The binder covers a largely hydrophobic surface on a DUF192 domain-containing protein from a Deltaproteobacteria bacterium, formed by a short helix and neighbouring loops rich in aromatic residues. It is a 72-residue minibinder that lays two helices against this patch. None of these binders has been made or assayed, so structures and outcomes alike are computed.

Target sequence: MYRVTRLKDSRVFADPCEVADSILTRFQGLMGKSGLDSGTGLLIEPCNSIHTFFMRFAIDVAYLARDAGNYRVLAIRRGMVPWRVDFPVFGARAVLELPKDGAAALNEGDLLCLS

Starting binder: DERRREEVREAARELAAEMEAYLEKERGSYSAEELAEKRALIRLKLIFRLRQLARDLGVEIDVDELVARNFP

A model of the two together, with the target as the first chain:
Amino acid sequence: MYRVTRLKDSRVFADPCEVADSILTRFQGLMGKSGLDSGTGLLIEPCNSIHTFFMRFAIDVAYLARDAGNYRVLAIRRGMVPWRVDFPVFGARAVLELPKDGAAALNEGDLLCLS
Amino acid sequence: DERRREEVREAARELAAEMEAYLEKERGSYSAEELAEKRALIRLKLIFRLRQLARDLGVEIDVDELVARNFP
């Protein structure tokens, strides 16, 4: 389990944050879950596009590039509803999935640390 | 080599089986038309992910055919 913080102000966006890094867990994501608790998150890496198959709730999504030992926010999808597929996001190496509104204060270009 | 190609085949079977299991749990919730639409979306995503895997492993394999076999 990890913590996701923004470097410029130390704001916590996910604690705990789980990491999905196997072929099955990266594809599964949050499928079948009843929800995602406030303040928690899932990081999927490697990943440059997501789906919401079998999801039961909306989420916020941040597409991330690697930036040295950190992650830079390339694109944000807010309130993504079930049964959607995104096109690949150019340059994205990871995806952070947060509860709906969990990315409300997050902006493109923000630099995030996983600890 | 052939070991890496088998890795892609195993991934296809594993992912397809997982998606079939999820669809089966929710079969009663959807019409036949809705199920067909959902299967088409899942198939597309499986192809995309397995092409990425094959590329990462440096193997040549007909991913479209592999997905069609495992997730018709």

Each mutant is built on, and compared with, the incumbent: the best design so far, initially the starting binder. All mutations are in the binder.

## Mutant 1

Binder Leu15, in helix 1, packs against target Ile23, Leu24 and Phe27. Does Leu15Thr improve predicted binding?

No, it is a large regression, and the starting binder stays. The mutant has no reliable placement on the target. Threonine, shorter and more polar, probably cannot fill this hydrophobic site.

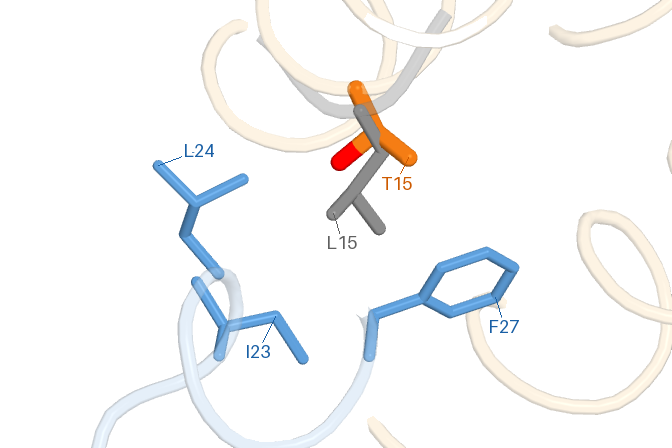
Leu15Thr overlaid on the incumbent's pose, with the old side chain gray, the new one orange, and target Ile23, Leu24 and Phe27 blue. Only one of the repeated predictions is pictured each time, with dashes for its possible hydrogen bonds; the text goes by what most predictions agree on, which may be fewer bonds.

## Mutant 2

Binder Lys38, in helix 2, lies against target Trp83. How does Lys38Tyr rate as a modification?

It is most likely harmful to predicted binding and is dropped. Its docking is uncertain, but a flexible, positively charged chain may suit the tryptophan ring better than a rigid aromatic does.

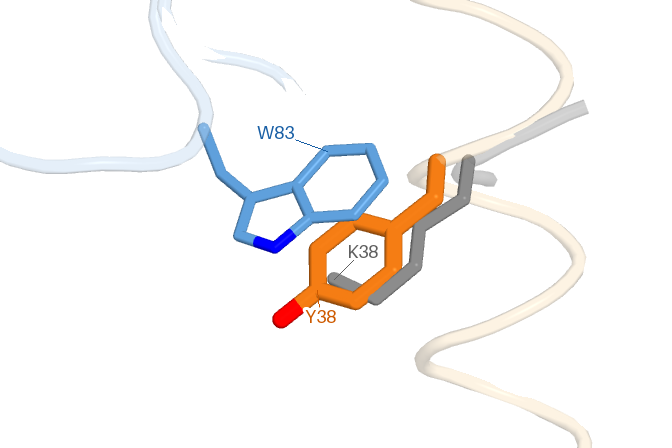
Lys38Tyr beside target Trp83.

## Mutant 3

Binder Leu23 in helix 1 touches target Phe54, while binder Ile42 in helix 2 meets target Phe53, Phe54 and Trp83. Does Leu23Ala+Ile42Thr outperform the incumbent?

No, it is predicted to underperform badly and is discarded. No dependable complex emerges. Both mutations remove hydrophobic bulk from the same aromatic cluster, a plausible cause, though their shares cannot be separated.

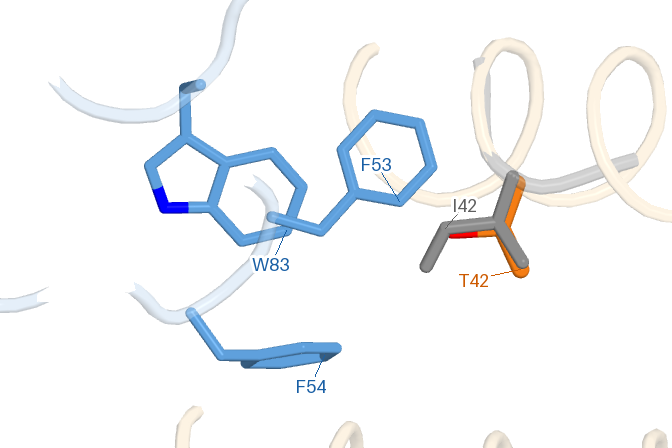
Ile42Thr overlaid on the incumbent's pose, with target Phe53, Phe54 and Trp83.

## Mutant 4

Binder Tyr30 sits in a loop and only grazes target Trp83. Would someone ordering Tyr30Trp expect better or worse binding?

Worse: predicted binding drops, and the incumbent remains. The mutant's position on the target is unresolved, and so faint an original contact does not explain the loss.

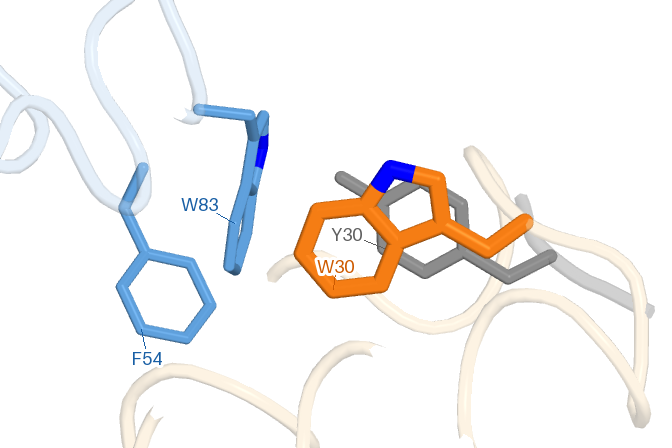
Tyr30Trp overlaid on the incumbent's pose, near target Phe54 and Trp83.

## Mutant 5

Binder Met19 in helix 1 contacts target Phe27 and Met31, and binder Lys38 rests on target Trp83. What does Met19Tyr+Lys38Leu do to affinity?

It lowers predicted affinity sharply and is not kept. With no trustworthy structure, the cause is open: tyrosine may crowd the space methionine fills, leucine may suit the tryptophan less well, or both.

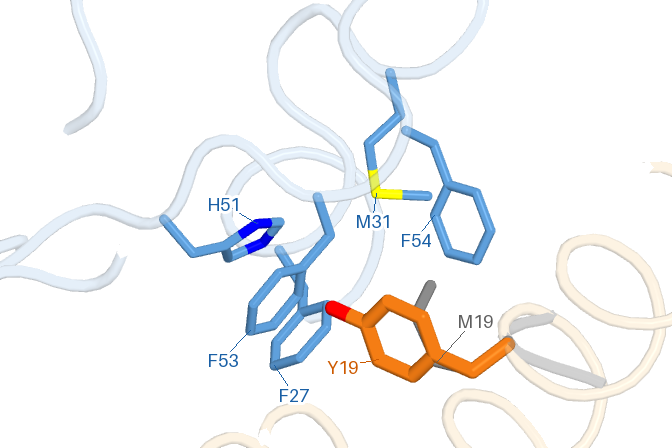
Met19Tyr overlaid on the incumbent's pose, among target Phe27, Met31, His51, Phe53 and Phe54.

## Mutant 6

Binder Glu14, in helix 1, leans on target Leu24. Is Glu14Lys an improvement?

No, predicted binding regresses steeply, so Glu14 stays. The mutant finds no convincing docked position. The lone packing contact does not account for this; the charge reversal might, through the binder's own helix or longer-range electrostatics.

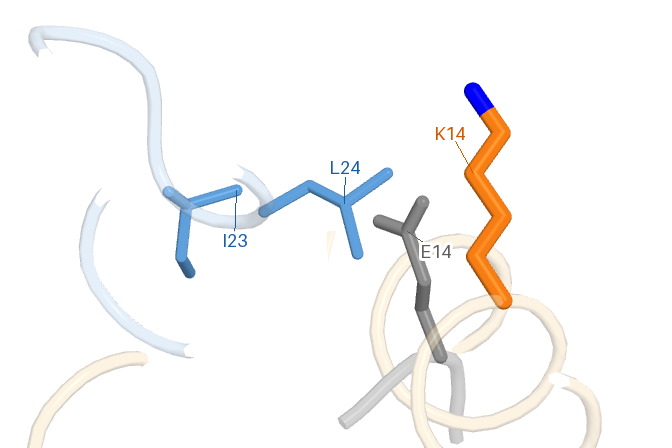
Glu14Lys near target Ile23 and Leu24.

## Mutant 7

Binder Arg49, in helix 2, packs against target Phe27 and hydrogen-bonds to the backbone of target Ser49. How should Arg49Phe be rated?

It is predicted to be strongly beneficial and becomes the incumbent. The new ring gives up the hydrogen bond but contacts target Ile23, Arg26 and Phe27. Binder Lys45 also gains target Val85, and binder Phe48 gains target Val85 and Phe87, while binder Glu14 leaves target Leu24. An aromatic ring probably suits this greasy site better than a charge that is costly to bury.

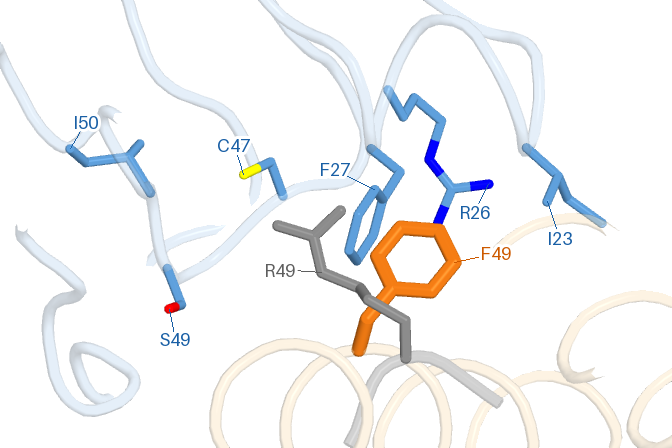
Arg49Phe with target Ile23, Arg26, Phe27 and Ser49.

## Mutant 8

In the incumbent, binder Glu26 in helix 1 touches target Phe54 and forms a salt bridge with target Arg56. Binder Leu46 in helix 2 contacts target Phe27. Is it fair to say that Glu26Tyr+Leu46Tyr beats the incumbent?

It is not; the pair is predicted to fall far behind and is set aside. Binder Tyr26 keeps the phenylalanine contact but loses the salt bridge, and binder Tyr46 hardly reaches target Phe27. Either loss could be responsible.

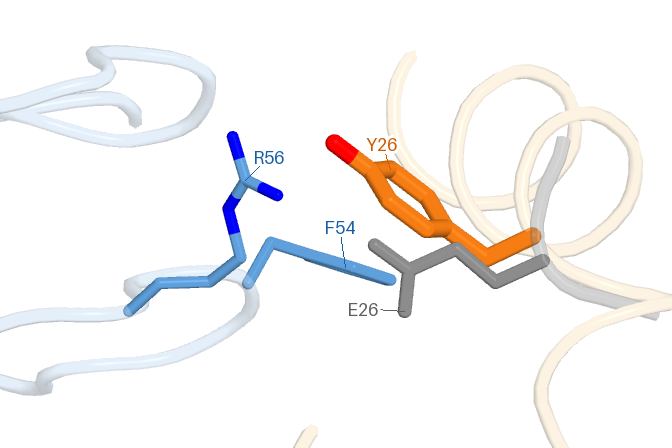
Glu26Tyr beside target Phe54 and Arg56.

## Mutant 9

Binder Arg4, early in helix 1, has no lasting contact with the target. If Arg4Lys were ordered, should it bind better or worse?

Neither: predicted binding is about the same, and the incumbent holds. Lysine also stays clear of the target, so this charge-preserving swap probably leaves the interface undisturbed.

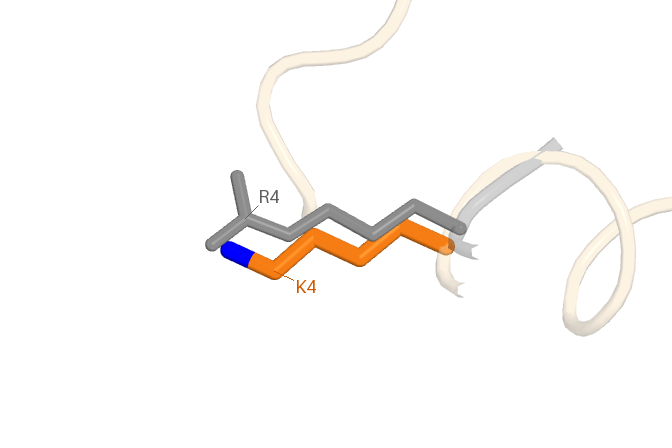
Arg4Lys, with no target residue near enough to draw.

## Mutant 10

Binder Tyr22 in helix 1 contacts target Met31 and Phe54. Binder Lys45 in helix 2 touches target Phe27, His51, Phe53 and Val85 and hydrogen-bonds to the backbone of target Ser49. How does Tyr22Pro+Lys45Ala affect affinity?

It raises predicted affinity, and both mutations join Arg49Phe in the incumbent. Binder Pro22 retains only target Phe54, and binder Ala45 keeps target Phe27, His51 and Phe53. Binder Met19 now also reaches target Phe53 and Phe54. Smaller side chains may let the helices settle closer, with one less charge to bury. Neither mutation can be credited alone, and proline usually strains a helix.

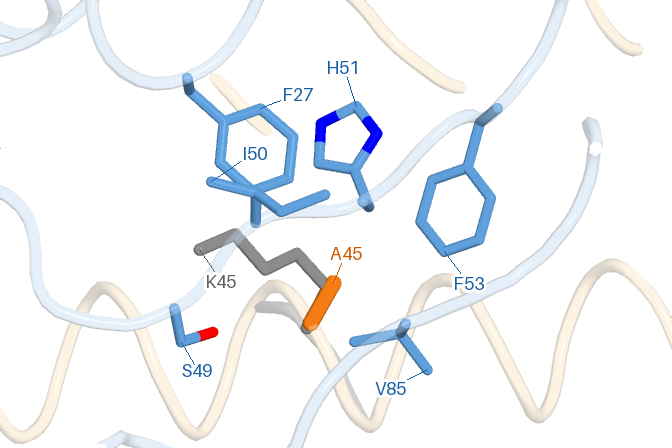
Lys45Ala among target Phe27, Ser49, His51, Phe53 and Val85.

## Mutant 11

Binder Phe48, in helix 2, covers target Val85, Phe87 and Pro88. Does Phe48Asn represent an improvement?

No; predicted binding is neither better nor worse, and Phe48 stays. Asparagine keeps target Pro88 and hydrogen-bonds to the backbone of target Asp86, while binder Leu44 picks up target Val85. These gains seem to offset the lost ring.

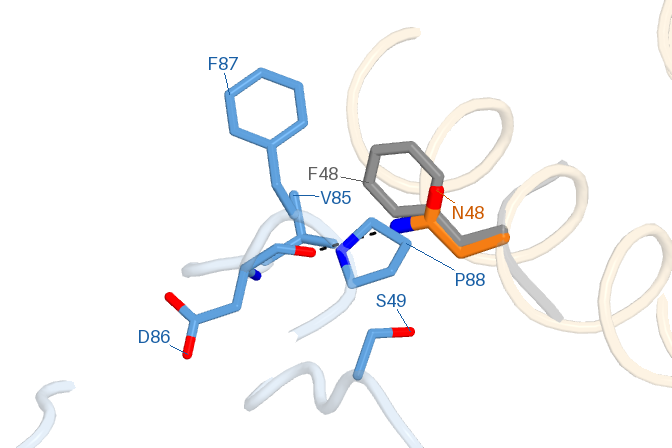
Phe48Asn beside target Val85, Asp86, Phe87 and Pro88.

## Mutant 12

Binder Lys38 adjoins target Trp83, and binder Phe49 meets target Ile23, Arg26 and Phe27. What rating does Lys38Arg+Phe49Gln earn?

Harmful to predicted binding, most likely, and it is dropped. Binder Arg38 preserves the tryptophan contact. Binder Gln49 keeps target Ile23 and Phe27 but loses Arg26, and binder Ala11 parts from target Ile23. Given Mutant 7, removing the ring is the likelier cause, though the pair does not isolate it.

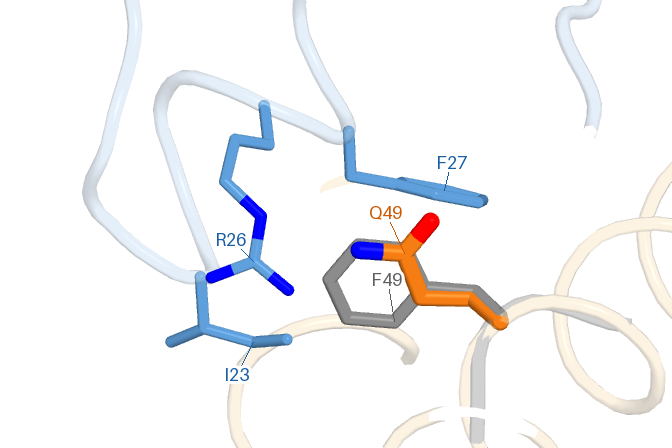
Phe49Gln with target Ile23, Arg26 and Phe27.

## Mutant 13

Binder Ile42 nestles among target Phe53, Phe54 and Trp83. Does Ile42Arg surpass the incumbent?

No, it is predicted to trail by a wide margin and is discarded. No credible binding arrangement appears. A long, charged side chain probably fits poorly where compact, nonpolar isoleucine sits between rings.

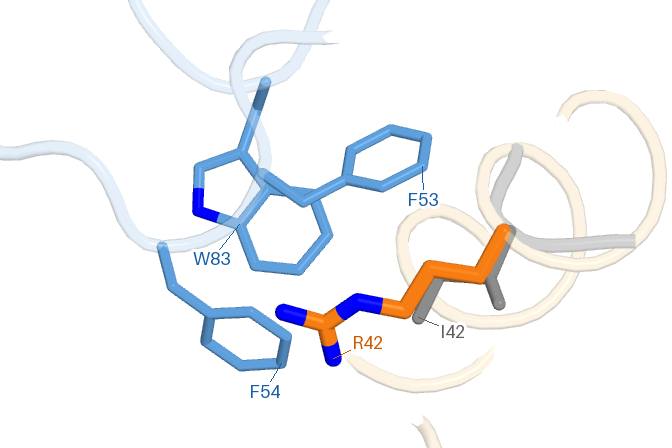
Ile42Arg overlaid on the incumbent's pose, with target Phe53, Phe54 and Trp83.

## Mutant 14

Binder Glu18, in helix 1, touches target Leu24 and hydrogen-bonds to target Gln28. Would an order for Glu18Leu buy stronger or weaker binding?

Neither; the prediction is about level, so Glu18 remains. Leucine packs against both target residues, suggesting that nonpolar contact can substitute for this hydrogen bond.

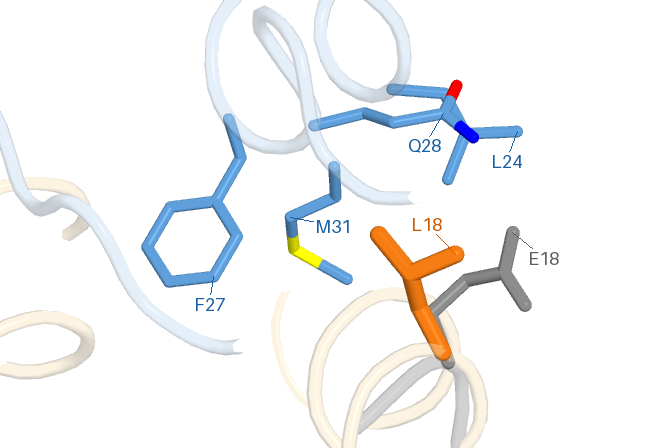
Glu18Leu near target Leu24, Phe27, Gln28 and Met31.

## Mutant 15

Binder Leu46 abuts target Phe27. What does Leu46Met do to affinity?

Nothing meaningful: predicted affinity holds steady, and the incumbent stands. Methionine keeps the contact, probably because it is similar in size and hydrophobicity. Binder Ala45 gains target Val85, while binder Leu15 loses target Ile23 and Leu24.

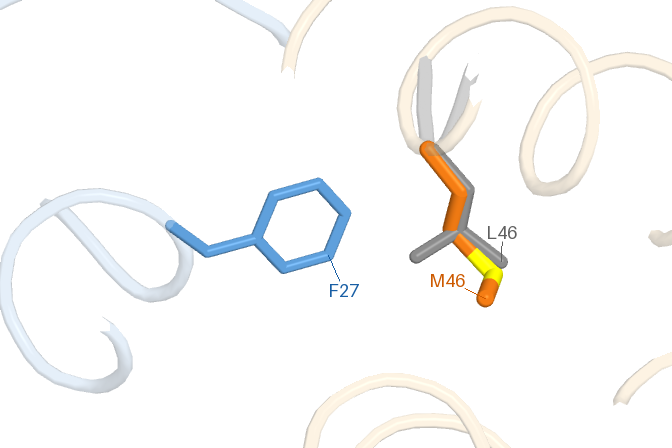
Leu46Met against target Phe27.

## Mutant 16

In helix 1, binder Ala11 touches target Ile23, and binder Leu15 contacts target Ile23, Leu24 and Phe27. Does Ala11Met+Leu15Trp improve binding?

No, it is a large predicted regression and is not adopted. Binder Met11 still touches target Ile23. Binder Trp15 keeps target Ile23 and Phe27 and hydrogen-bonds to the former's backbone, but loses Leu24. Binder Phe49 shifts from target Ile23 and Arg26 to Ser49, Ile50 and His51, and binder Ala45 loses target Phe27. The combined bulk seems to displace helix 2 from its favoured contacts.

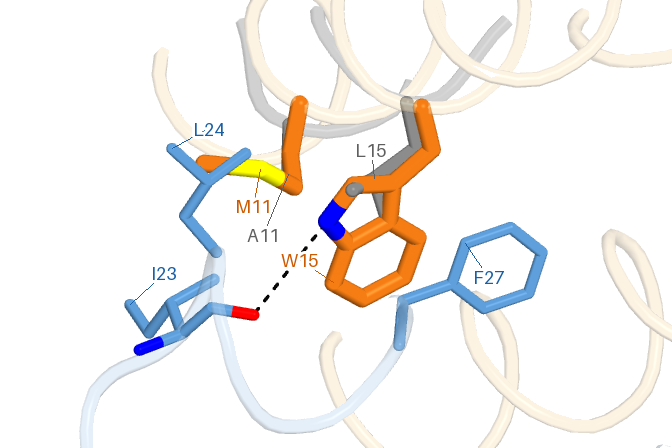
Ala11Met+Leu15Trp with target Ile23, Leu24 and Phe27.

## Mutant 17

Binder Ile42 is flanked by target Phe53, Phe54 and Trp83. How does Ile42Trp rate?

It is predicted to be very harmful, and isoleucine stays. The complex cannot be modelled with confidence. Tryptophan is hydrophobic but probably too large; together with the threonine and arginine mutants, this suggests that size matters here as well as polarity.

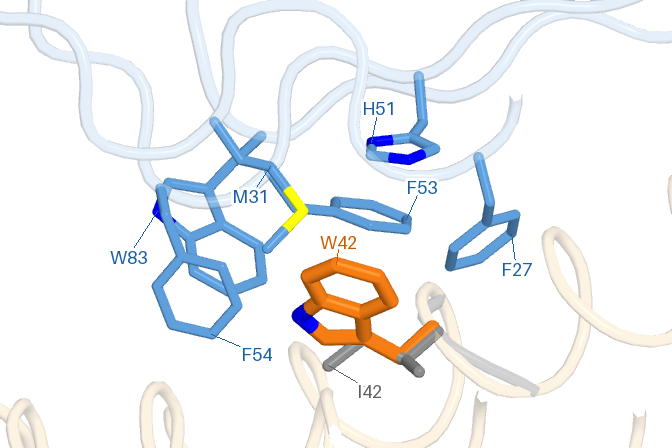
Ile42Trp overlaid on the incumbent's pose, among target residues including Phe53, Phe54 and Trp83.

## Mutant 18

Binder Glu18 contacts target Leu24 and shares a hydrogen bond with target Gln28. Can Glu18His be said to outperform the incumbent?

No, predicted performance is on par, and the incumbent is retained. Histidine preserves both interactions, although binder Ile42 loses target Phe54. As with leucine, the negative charge appears dispensable here.

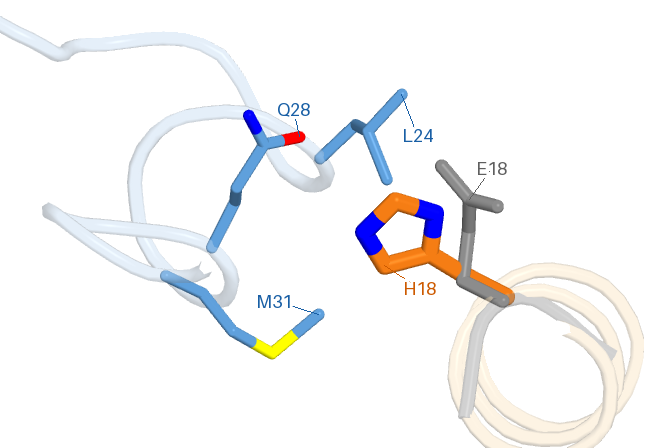
Glu18His near target Leu24, Gln28 and Met31.

## What this target wants

The best design is Mutant 10, carrying Tyr22Pro+Lys45Ala+Arg49Phe. It has a confidently modelled interface and is predicted to bind far better than the starting binder.

Final binder: DERRREEVREAARELAAEMEAPLEKERGSYSAEELAEKRALIRLALIFFLRQLARDLGVEIDVDELVARNFP

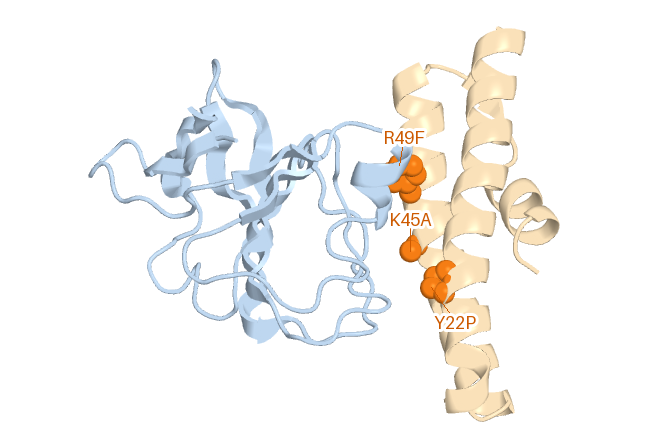
The final complex, with the target pale blue, the binder pale orange, and side chains that differ from the start as orange spheres.

The predictions favor closely fitted hydrophobic packing on two neighbouring patches. Around target Ile23 and Phe27, they favor leucine at binder position 15, leucine or methionine at 46, and phenylalanine at 49, the only single mutation to give a gain. Around target Phe53, Phe54 and Trp83, they favor isoleucine at binder position 42, supported by binder Met19, Leu23, Lys38 and Leu41. Proline at 22 and alanine at 45 are favored as a pair.

Other binder positions are more permissive: 18 accepts glutamate, leucine or histidine, and 48 accepts phenylalanine or asparagine. Binder Asp56 adds a modelled salt bridge to target Arg93, whose value is untested.

The predictions argue against threonine at binder position 15, added bulk at 11 and 15 together, a charged or oversized residue at 42, and a polar one at 49. They also disfavor Glu14Lys, Tyr30Trp and Lys38Tyr, for less certain reasons. Although the target is rich in rings, adding one to the binder is usually unfavorable in these models unless the site has room for it.